Researcher: The target is an AbrB/MazE/SpoVT family DNA-binding domain-containing protein from Chloroflexota, possibly just one domain of it. The site combines loops, strands and helical surface, and the binder is a nanobody.

Target sequence: MERTHQIVNDQGLHIPLPLIEEYGFRPGEEVIVEMDADGIRITAAALSQTEIEDKALKLLMRHLGDAVVVNASWAENSPLQAWVVAVSPRGHTAQLGEIVFSKRGDLISNLDEALSQMRRQAIQLAATSK

Starting nanobody: QVQLVESGGGLVQAGGSLRLSCAASGSSSSIIEMGWYRQAPGKQREVVATSSESGGTNYADSVKGRFTISRDNDKNTVDLQMNNLKPEDTADYYCRAFAKTRNGYITGYWGQGTQVTVSS

Predicted complex (target, then binder):
Amino acid sequence: MERTHQIVNDQGLHIPLPLIEEYGFRPGEEVIVEMDADGIRITAAALSQTEIEDKALKLLMRHLGDAVVVNASWAENSPLQAWVVAVSPRGHTAQLGEIVFSKRGDLISNLDEALSQMRRQAIQLAATSK
Amino acid sequence: QVQLVESGGGLVQAGGSLRLSCAASGSSSSIIEMGWYRQAPGKQREVVATSSESGGTNYADSVKGRFTISRDNDKNTVDLQMNNLKPEDTADYYCRAFAKTRNGYITGYWGQGTQVTVSS
């Protein structure tokens, strides 16, 4: 529980970035601001399926190039509360592996382990095709 | 690391029943959710049923009322009771678990699969 004193000015309310980064807010992220008679509550906005898929492809481009496609899914009523992004070779129904993002787009799976798994699966798929 | 071992698949006539079982073993990871997925030839893998550590369940519409998922948190097992089986239920069935590691990562694990064939 932390308290800070901030001043409202003609441009509104500014909360210094170091104070909010500790609570998961980052530069460039959208937030939801809810206002009522009791005050103002600010929460990070969840990313859409398309935004998660774009983020996953950007991340994977450095490691796998454009050889893969992704499909993000969200299980409603699941305690997982995460985007599971399935990664497949372009033009295939077979899955190489998965990476997992929070609702806000933070990578919450281990990327190195996921990439190792995907590379092993790709070798296995190549061995069984032709 | 979590290892998943399935059992219970086989050949059954339409209208019959099968019970699939899956046991999770391995590391100190906390298993958040277990479930069953299936993949028919030439189709994408799809969720069949899931069960969370808190007891919540979800079912695909195509299996509601016919399939029942149950989970034993103490044994880390998940079972799928399949009743009134239809030829369209023919698929490879895969056990899946999502675990939270000590580092806070969420990792998904798959079993090797067990074949279910429903003949008319």

How do they meet?

Modeller: Every structure and change in binding here is computed, not measured. With each chain numbered sequentially, binder Ile32, Glu33 and Ser52 meet the target's Ser78 to Leu80 loop. In CDR3, Arg96 forms a salt bridge with target Glu98, while Phe98, Tyr105 and Ile106 supply packing. Each mutant is made from the template, the best design so far.

Researcher: What about Ser52 to Gly with Ile106 to Glu?

Modeller: Ser52, in CDR2, rests on target Pro79. Ile106 lies against target Leu80 and Ile108, sharing a backbone hydrogen bond with the latter. Computed binding goes down, and no reliable pose emerges. A charge among hydrophobic side chains may be unfavorable, but either substitution could be responsible.

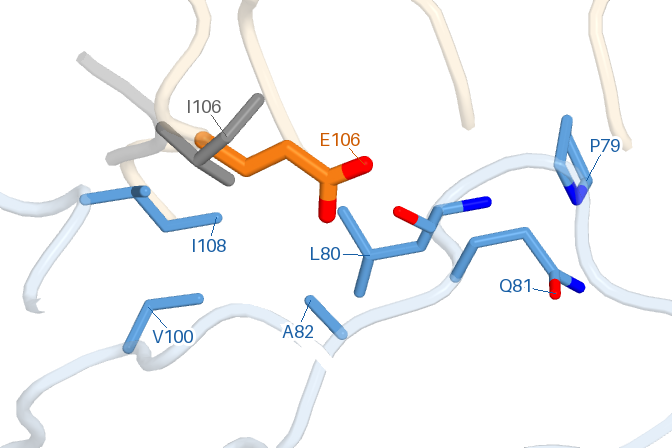
Ile106 to Glu near target Leu80 and Ile108, with the old side chain gray, the new one orange and target residues blue. Only one of the repeated predictions is pictured each time, with dashes for its possible hydrogen bonds; the description keeps to bonds found in a majority of the models.

Researcher: And Asn58 to Lys with Gly108 to Pro?

Modeller: Asn58, in CDR2, grazes target Glu76 and Asn77, while Gly108, in CDR3, has no stable contact. The pair is predicted to boost binding greatly, and this mutant becomes the template. Lys58 packs against target Asn77, and Pro108 against target Val100. Binder Val47 and Thr50 also engage Asn77, and binder Glu33 reaches target Pro79. Proline may stiffen the loop while covering a hydrophobic spot, though its share of the gain is unknown.

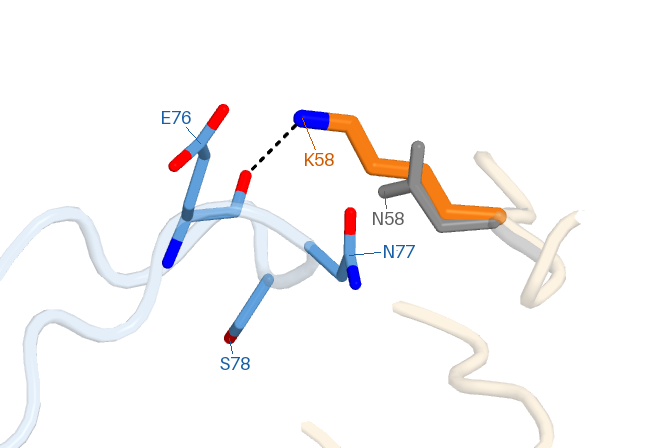
Asn58 to Lys beside target Glu76, Asn77 and Ser78.

Researcher: What does Gly56 to Asn do?

Modeller: Gly56, in CDR2, has no lasting contact with the target. Computed binding is essentially unchanged, so the template stays. Asparagine finds no partner either, which probably explains the indifference.

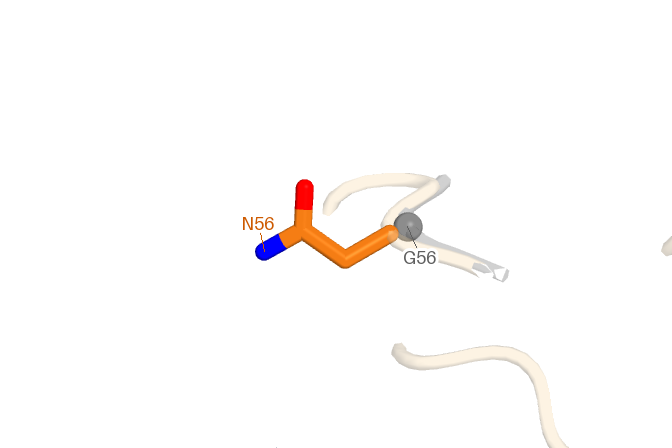
Gly56 to Asn, with no target residue near enough to draw.

Researcher: How about Gly104 to Tyr with Tyr105 to Arg?

Modeller: In CDR3, Gly104 brushes target Ile108, and Tyr105 lies against target Ser109 and Asn110. Computed binding goes down sharply. The mutant cannot be placed with confidence. Losing the aromatic ring at 105 or glycine's flexibility could each disturb the fit.

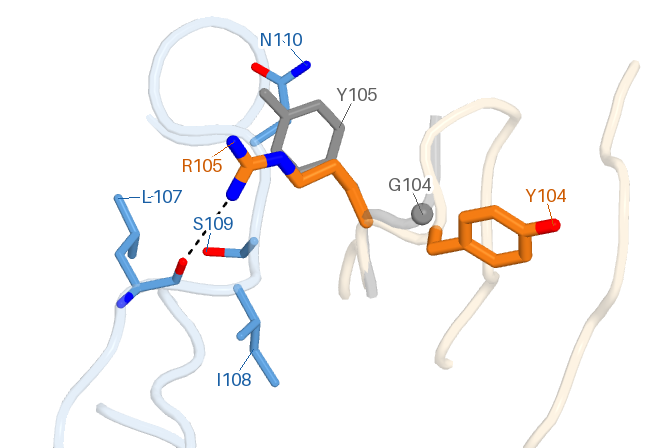
Gly104 to Tyr and Tyr105 to Arg near target Leu107 through Asn110.

Researcher: And Tyr105 to Asp alone?

Modeller: This removes the ring resting on target Ser109 and Asn110, and is predicted to diminish binding greatly. Aspartate still touches both and even adds a hydrogen bond to Asn110. Presumably that bond cannot make up for a broad aromatic surface, or for the cost of partly burying a charge.

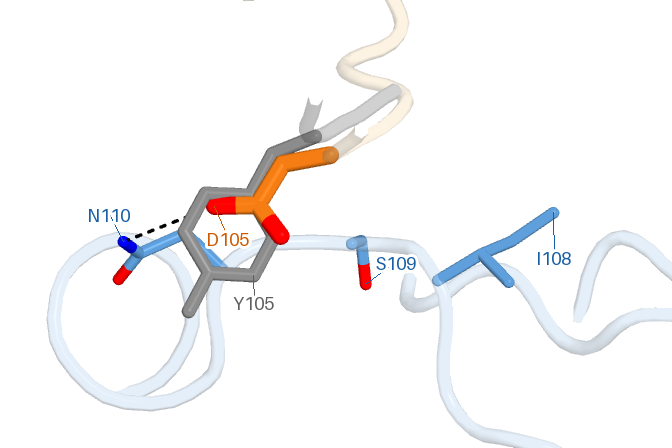
Tyr105 to Asp beside target Ile108, Ser109 and Asn110.

Researcher: What of Gly104 to Pro with Tyr105 to Gly?

Modeller: The template's glycine skims target Ile108, and its tyrosine covers the next two target residues. Computed binding drops steeply, with no dependable pose. Proline restricts the backbone and glycine removes the ring, so both loop shape and packing may suffer.

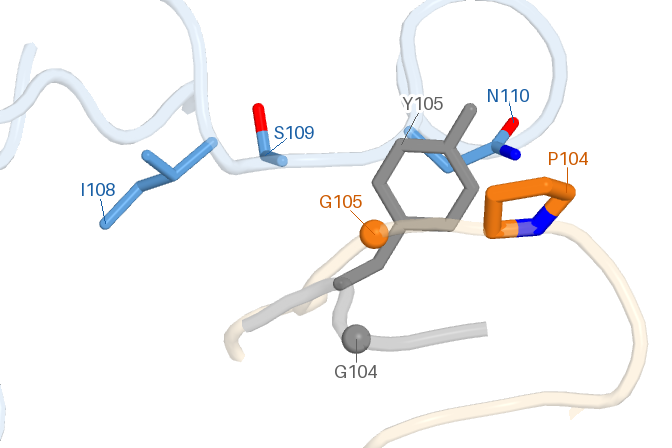
Gly104 to Pro and Tyr105 to Gly near target Ile108, Ser109 and Asn110.

Researcher: Take Arg96 to Lys with Pro108 to Lys.

Modeller: Arg96 pairs with target Glu98, and Pro108 sits on target Val100. Together the substitutions are predicted to diminish binding severely, and the pose becomes uncertain. Lysine keeps arginine's charge but lacks its forked hydrogen-bonding group, and it seems a poor partner for valine. Either might explain the loss.

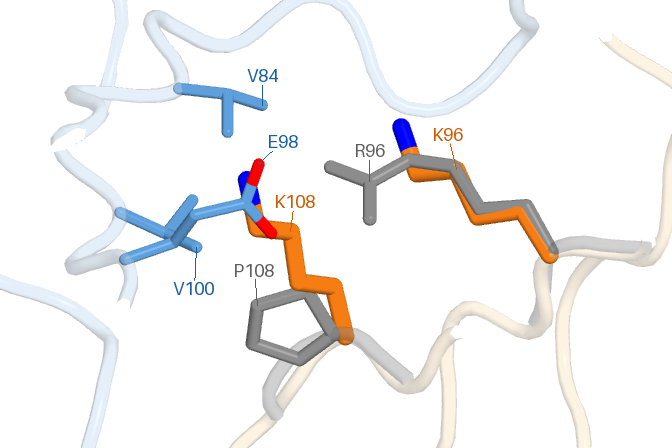
Arg96 to Lys and Pro108 to Lys near target Val84, Glu98 and Val100.

Researcher: What happens with Thr107 to Asn?

Modeller: Thr107, in CDR3, has no consistent target partner. Computed binding goes up, and Asn107 joins the template. It hydrogen-bonds to target Glu113 and the backbone of target Asn110, although binder Glu33 leaves target Pro79. The amide probably reaches polar groups that the shorter threonine cannot.

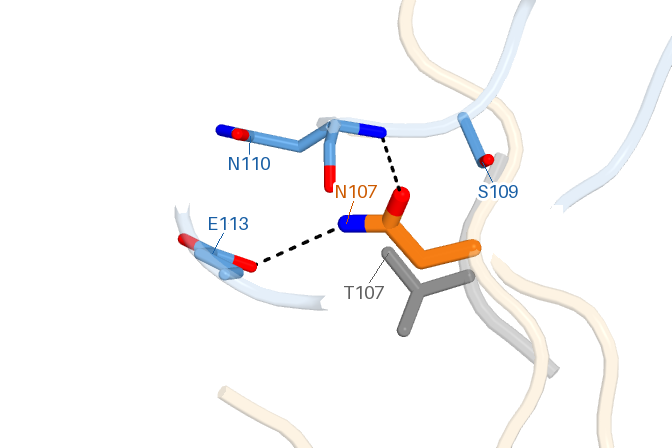
Thr107 to Asn beside target Ser109, Asn110 and Glu113.

Researcher: And Phe98 to Tyr with Ile106 to Tyr?

Modeller: Phe98 contacts target Leu80 and Val84, while Ile106 contacts target Leu80 and Ile108. Computed binding falls a long way. The tyrosines keep those contacts, the backbone bond survives, and binder Tyr109 gains a hydrogen bond to target Glu113, so the contacts do not explain the fall. Added bulk and hydroxyl groups may suit this hydrophobic patch poorly.

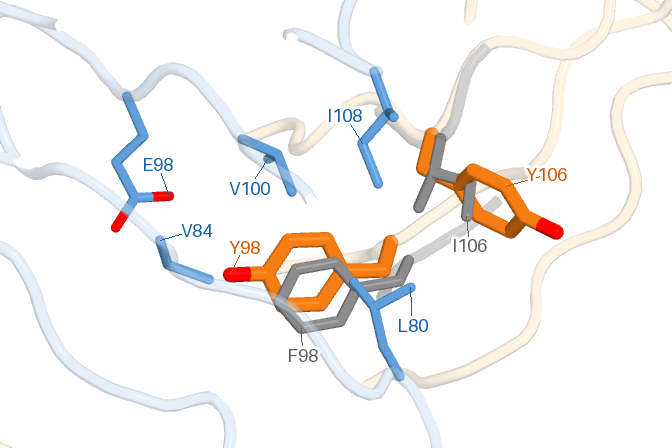
Phe98 to Tyr and Ile106 to Tyr near target Leu80, Val84 and Ile108.

Researcher: How does Asn107 to Glu with Pro108 to Ala fare?

Modeller: Asn107 bonds to target Asn110 and Glu113, and Pro108 now rests on target Glu98 and Val100. This mutant is predicted to diminish binding greatly, and has no trustworthy pose. Glutamate could repel Glu113, while alanine gives up proline's rigidity, but the effects cannot be separated.

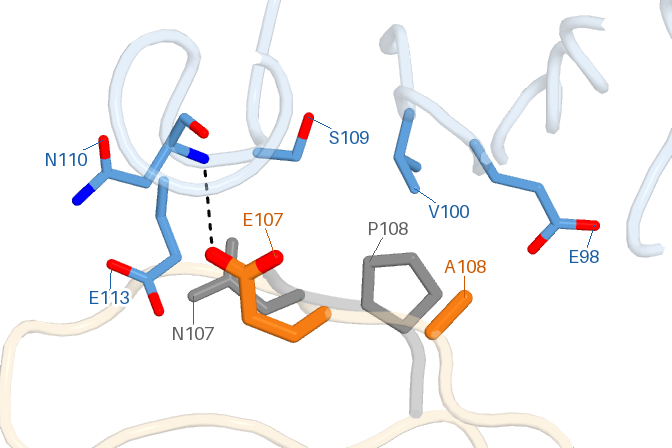
Asn107 to Glu and Pro108 to Ala near target Glu98, Val100, Asn110 and Glu113.

Researcher: What about Ile32 to Ala?

Modeller: Ile32, in CDR1, only grazes target Leu80 in this template. Computed binding goes down sharply. Alanine holds no steady contact, and binder Lys58 loses its packing with target Asn77, though binder Tyr109 bonds to target Glu113. So light a contact hardly explains the loss; isoleucine may also support the neighboring binder loops.

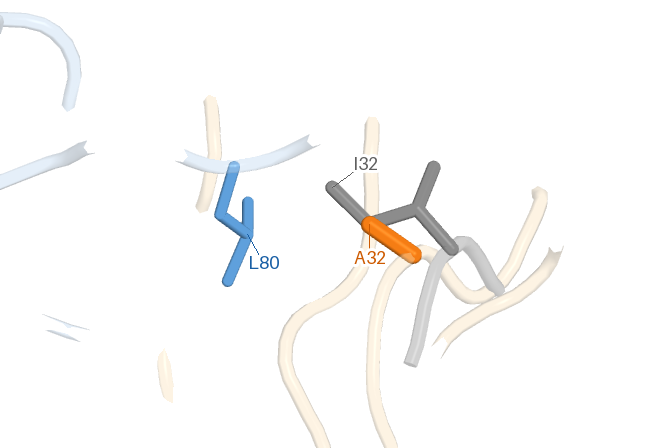
Ile32 to Ala near target Leu80.

Researcher: And Lys58 to His?

Modeller: Lys58 lies against target Asn77 and hydrogen-bonds to the backbone of target Glu76. Computed binding holds about level, and the template keeps lysine. Histidine retains the packing without the bond, suggesting that the bond adds little.

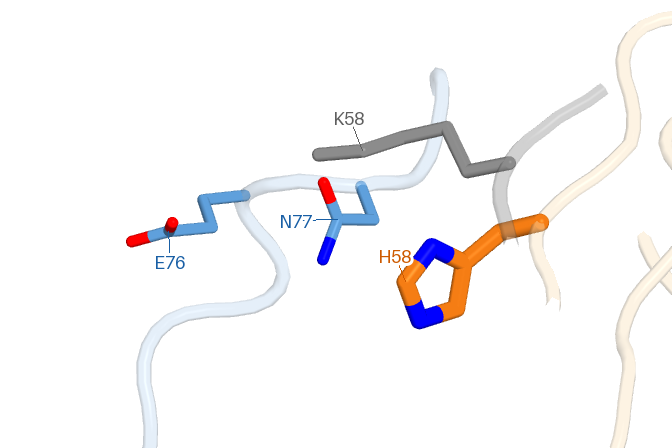
Lys58 to His beside target Glu76 and Asn77.

Researcher: What does Ile32 to Lys do?

Modeller: It replaces the side chain lightly touching target Leu80, and is predicted to diminish binding. Lysine makes no stable target contact. The loss is milder than with alanine, perhaps because lysine's long chain replaces some of isoleucine's bulk.

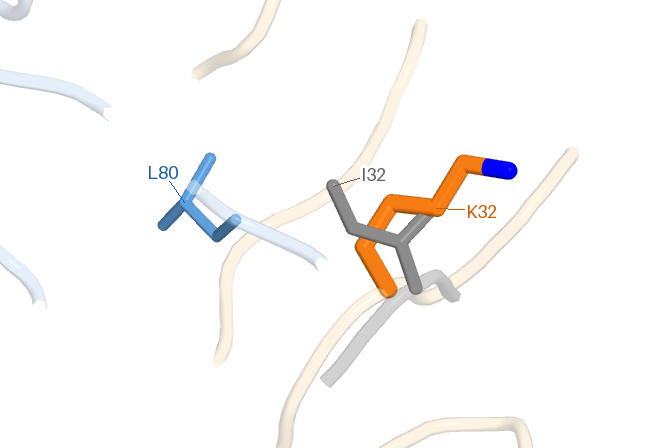
Ile32 to Lys near target Leu80.

Researcher: How about Tyr105 to Asn?

Modeller: The tyrosine still covers target Ser109 and Asn110. Without it, computed binding goes far down. Asparagine touches both, but binder Ile106 loses its packing against target Ile108. Since neutral asparagine and charged aspartate both fare badly, the missing ring is a likelier cause than charge.

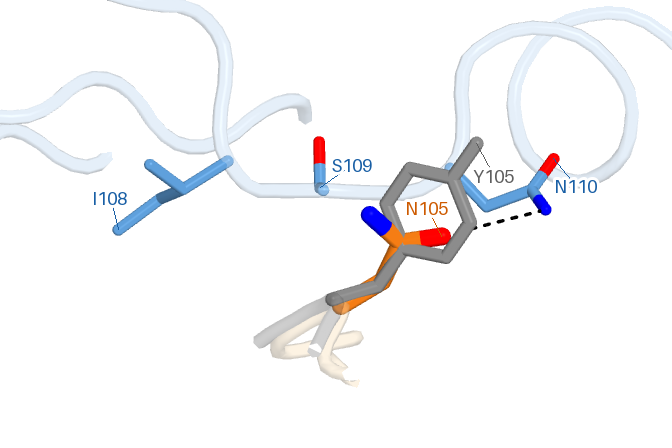
Tyr105 to Asn beside target Ile108, Ser109 and Asn110.

Researcher: And Glu33 to Gln with Pro108 to Leu?

Modeller: Glu33, in CDR1, now just brushes target Asn77 and Leu80, while Pro108 meets target Glu98 and Val100. The predicted loss of binding is large. Gln33 bonds to the backbones of target Glu76 and Asn77, and other binder residues gain contacts along that loop. Leu108 keeps target Glu98 but trades Val100 for Val84. Losing proline's shape may outweigh the gains, though neither substitution is isolated.

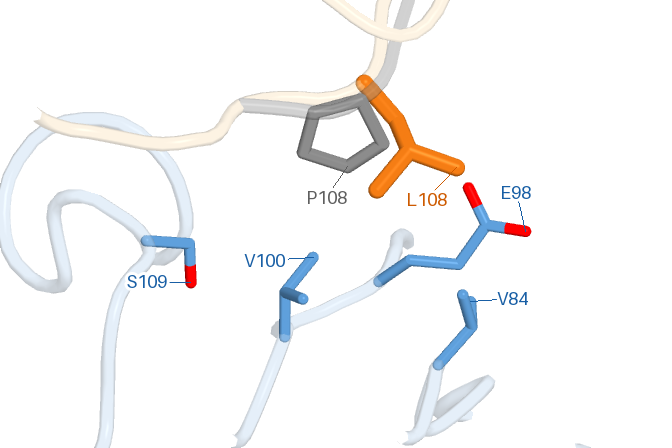
Pro108 to Leu near target Val84, Glu98 and Val100.

Researcher: What happens with Phe98 to Val?

Modeller: Phe98 presses against target Leu80 and Val84. The substitution is predicted to boost binding and is carried forward. Valine only skims Leu80, but binder Ile106 gains a backbone hydrogen bond to target Ser109, and binder Asn107 settles against target Ser109 and Asn110. In exchange, Ile106 stops packing against target Ile108, and Asn107 loses its bond to target Glu113. The smaller side chain may let CDR3 seat more favorably.

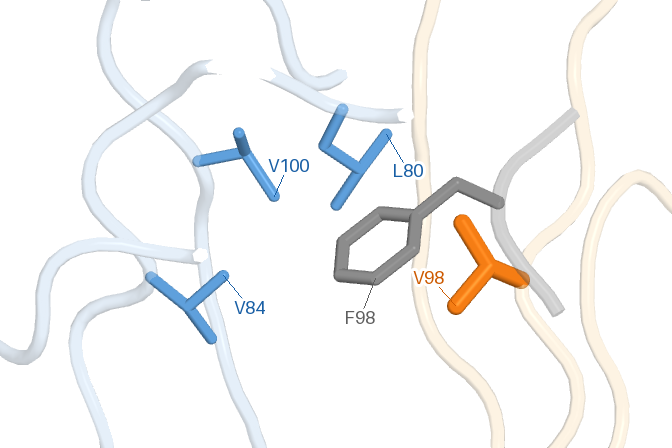
Phe98 to Val near target Leu80, Val84 and Val100.

Researcher: Which design is best overall?

Modeller: It carries Asn58 to Lys, Phe98 to Val, Thr107 to Asn and Gly108 to Pro. Its computed binding is far above the start's, and its interface is confidently predicted.

Final nanobody: QVQLVESGGGLVQAGGSLRLSCAASGSSSSIIEMGWYRQAPGKQREVVATSSESGGTKYADSVKGRFTISRDNDKNTVDLQMNNLKPEDTADYYCRAVAKTRNGYINPYWGQGTQVTVSS

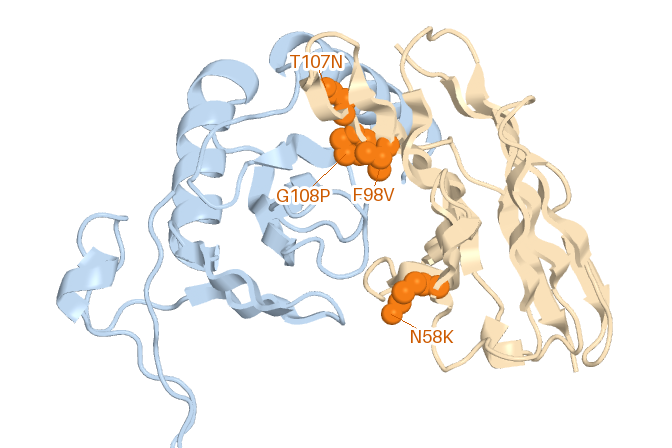
The final complex, with the target pale blue, the binder pale orange and side chains that differ from the start as orange spheres.

Researcher: So what does this target want from a binder?

Modeller: The predictions favor an interface carried by CDR3, with Ile106 pairing its backbone with target Ile108 and its side chain with target Leu80. They favor an aromatic ring at binder 105 over target Ser109 and Asn110, a neutral amide at binder 107 for the Asn110 backbone, and valine over phenylalanine at binder 98. Binder Arg96 pairs with target Glu98 and binder Pro108 covers target Val100, although these two, like Ile106, change only alongside other substitutions.

Around that core, binder Tyr109 and framework residues Gln1, Gln39 and Trp110 add contacts whose importance is untested. Binder 32 prefers hydrophobic isoleucine, while 56 and 58 tolerate some change. The predictions argue against small polar residues at 105 and alanine or lysine at 32. From paired substitutions alone, they also discourage charges at binder 106 through 108, and tyrosines facing the target's hydrophobic patch at Leu80.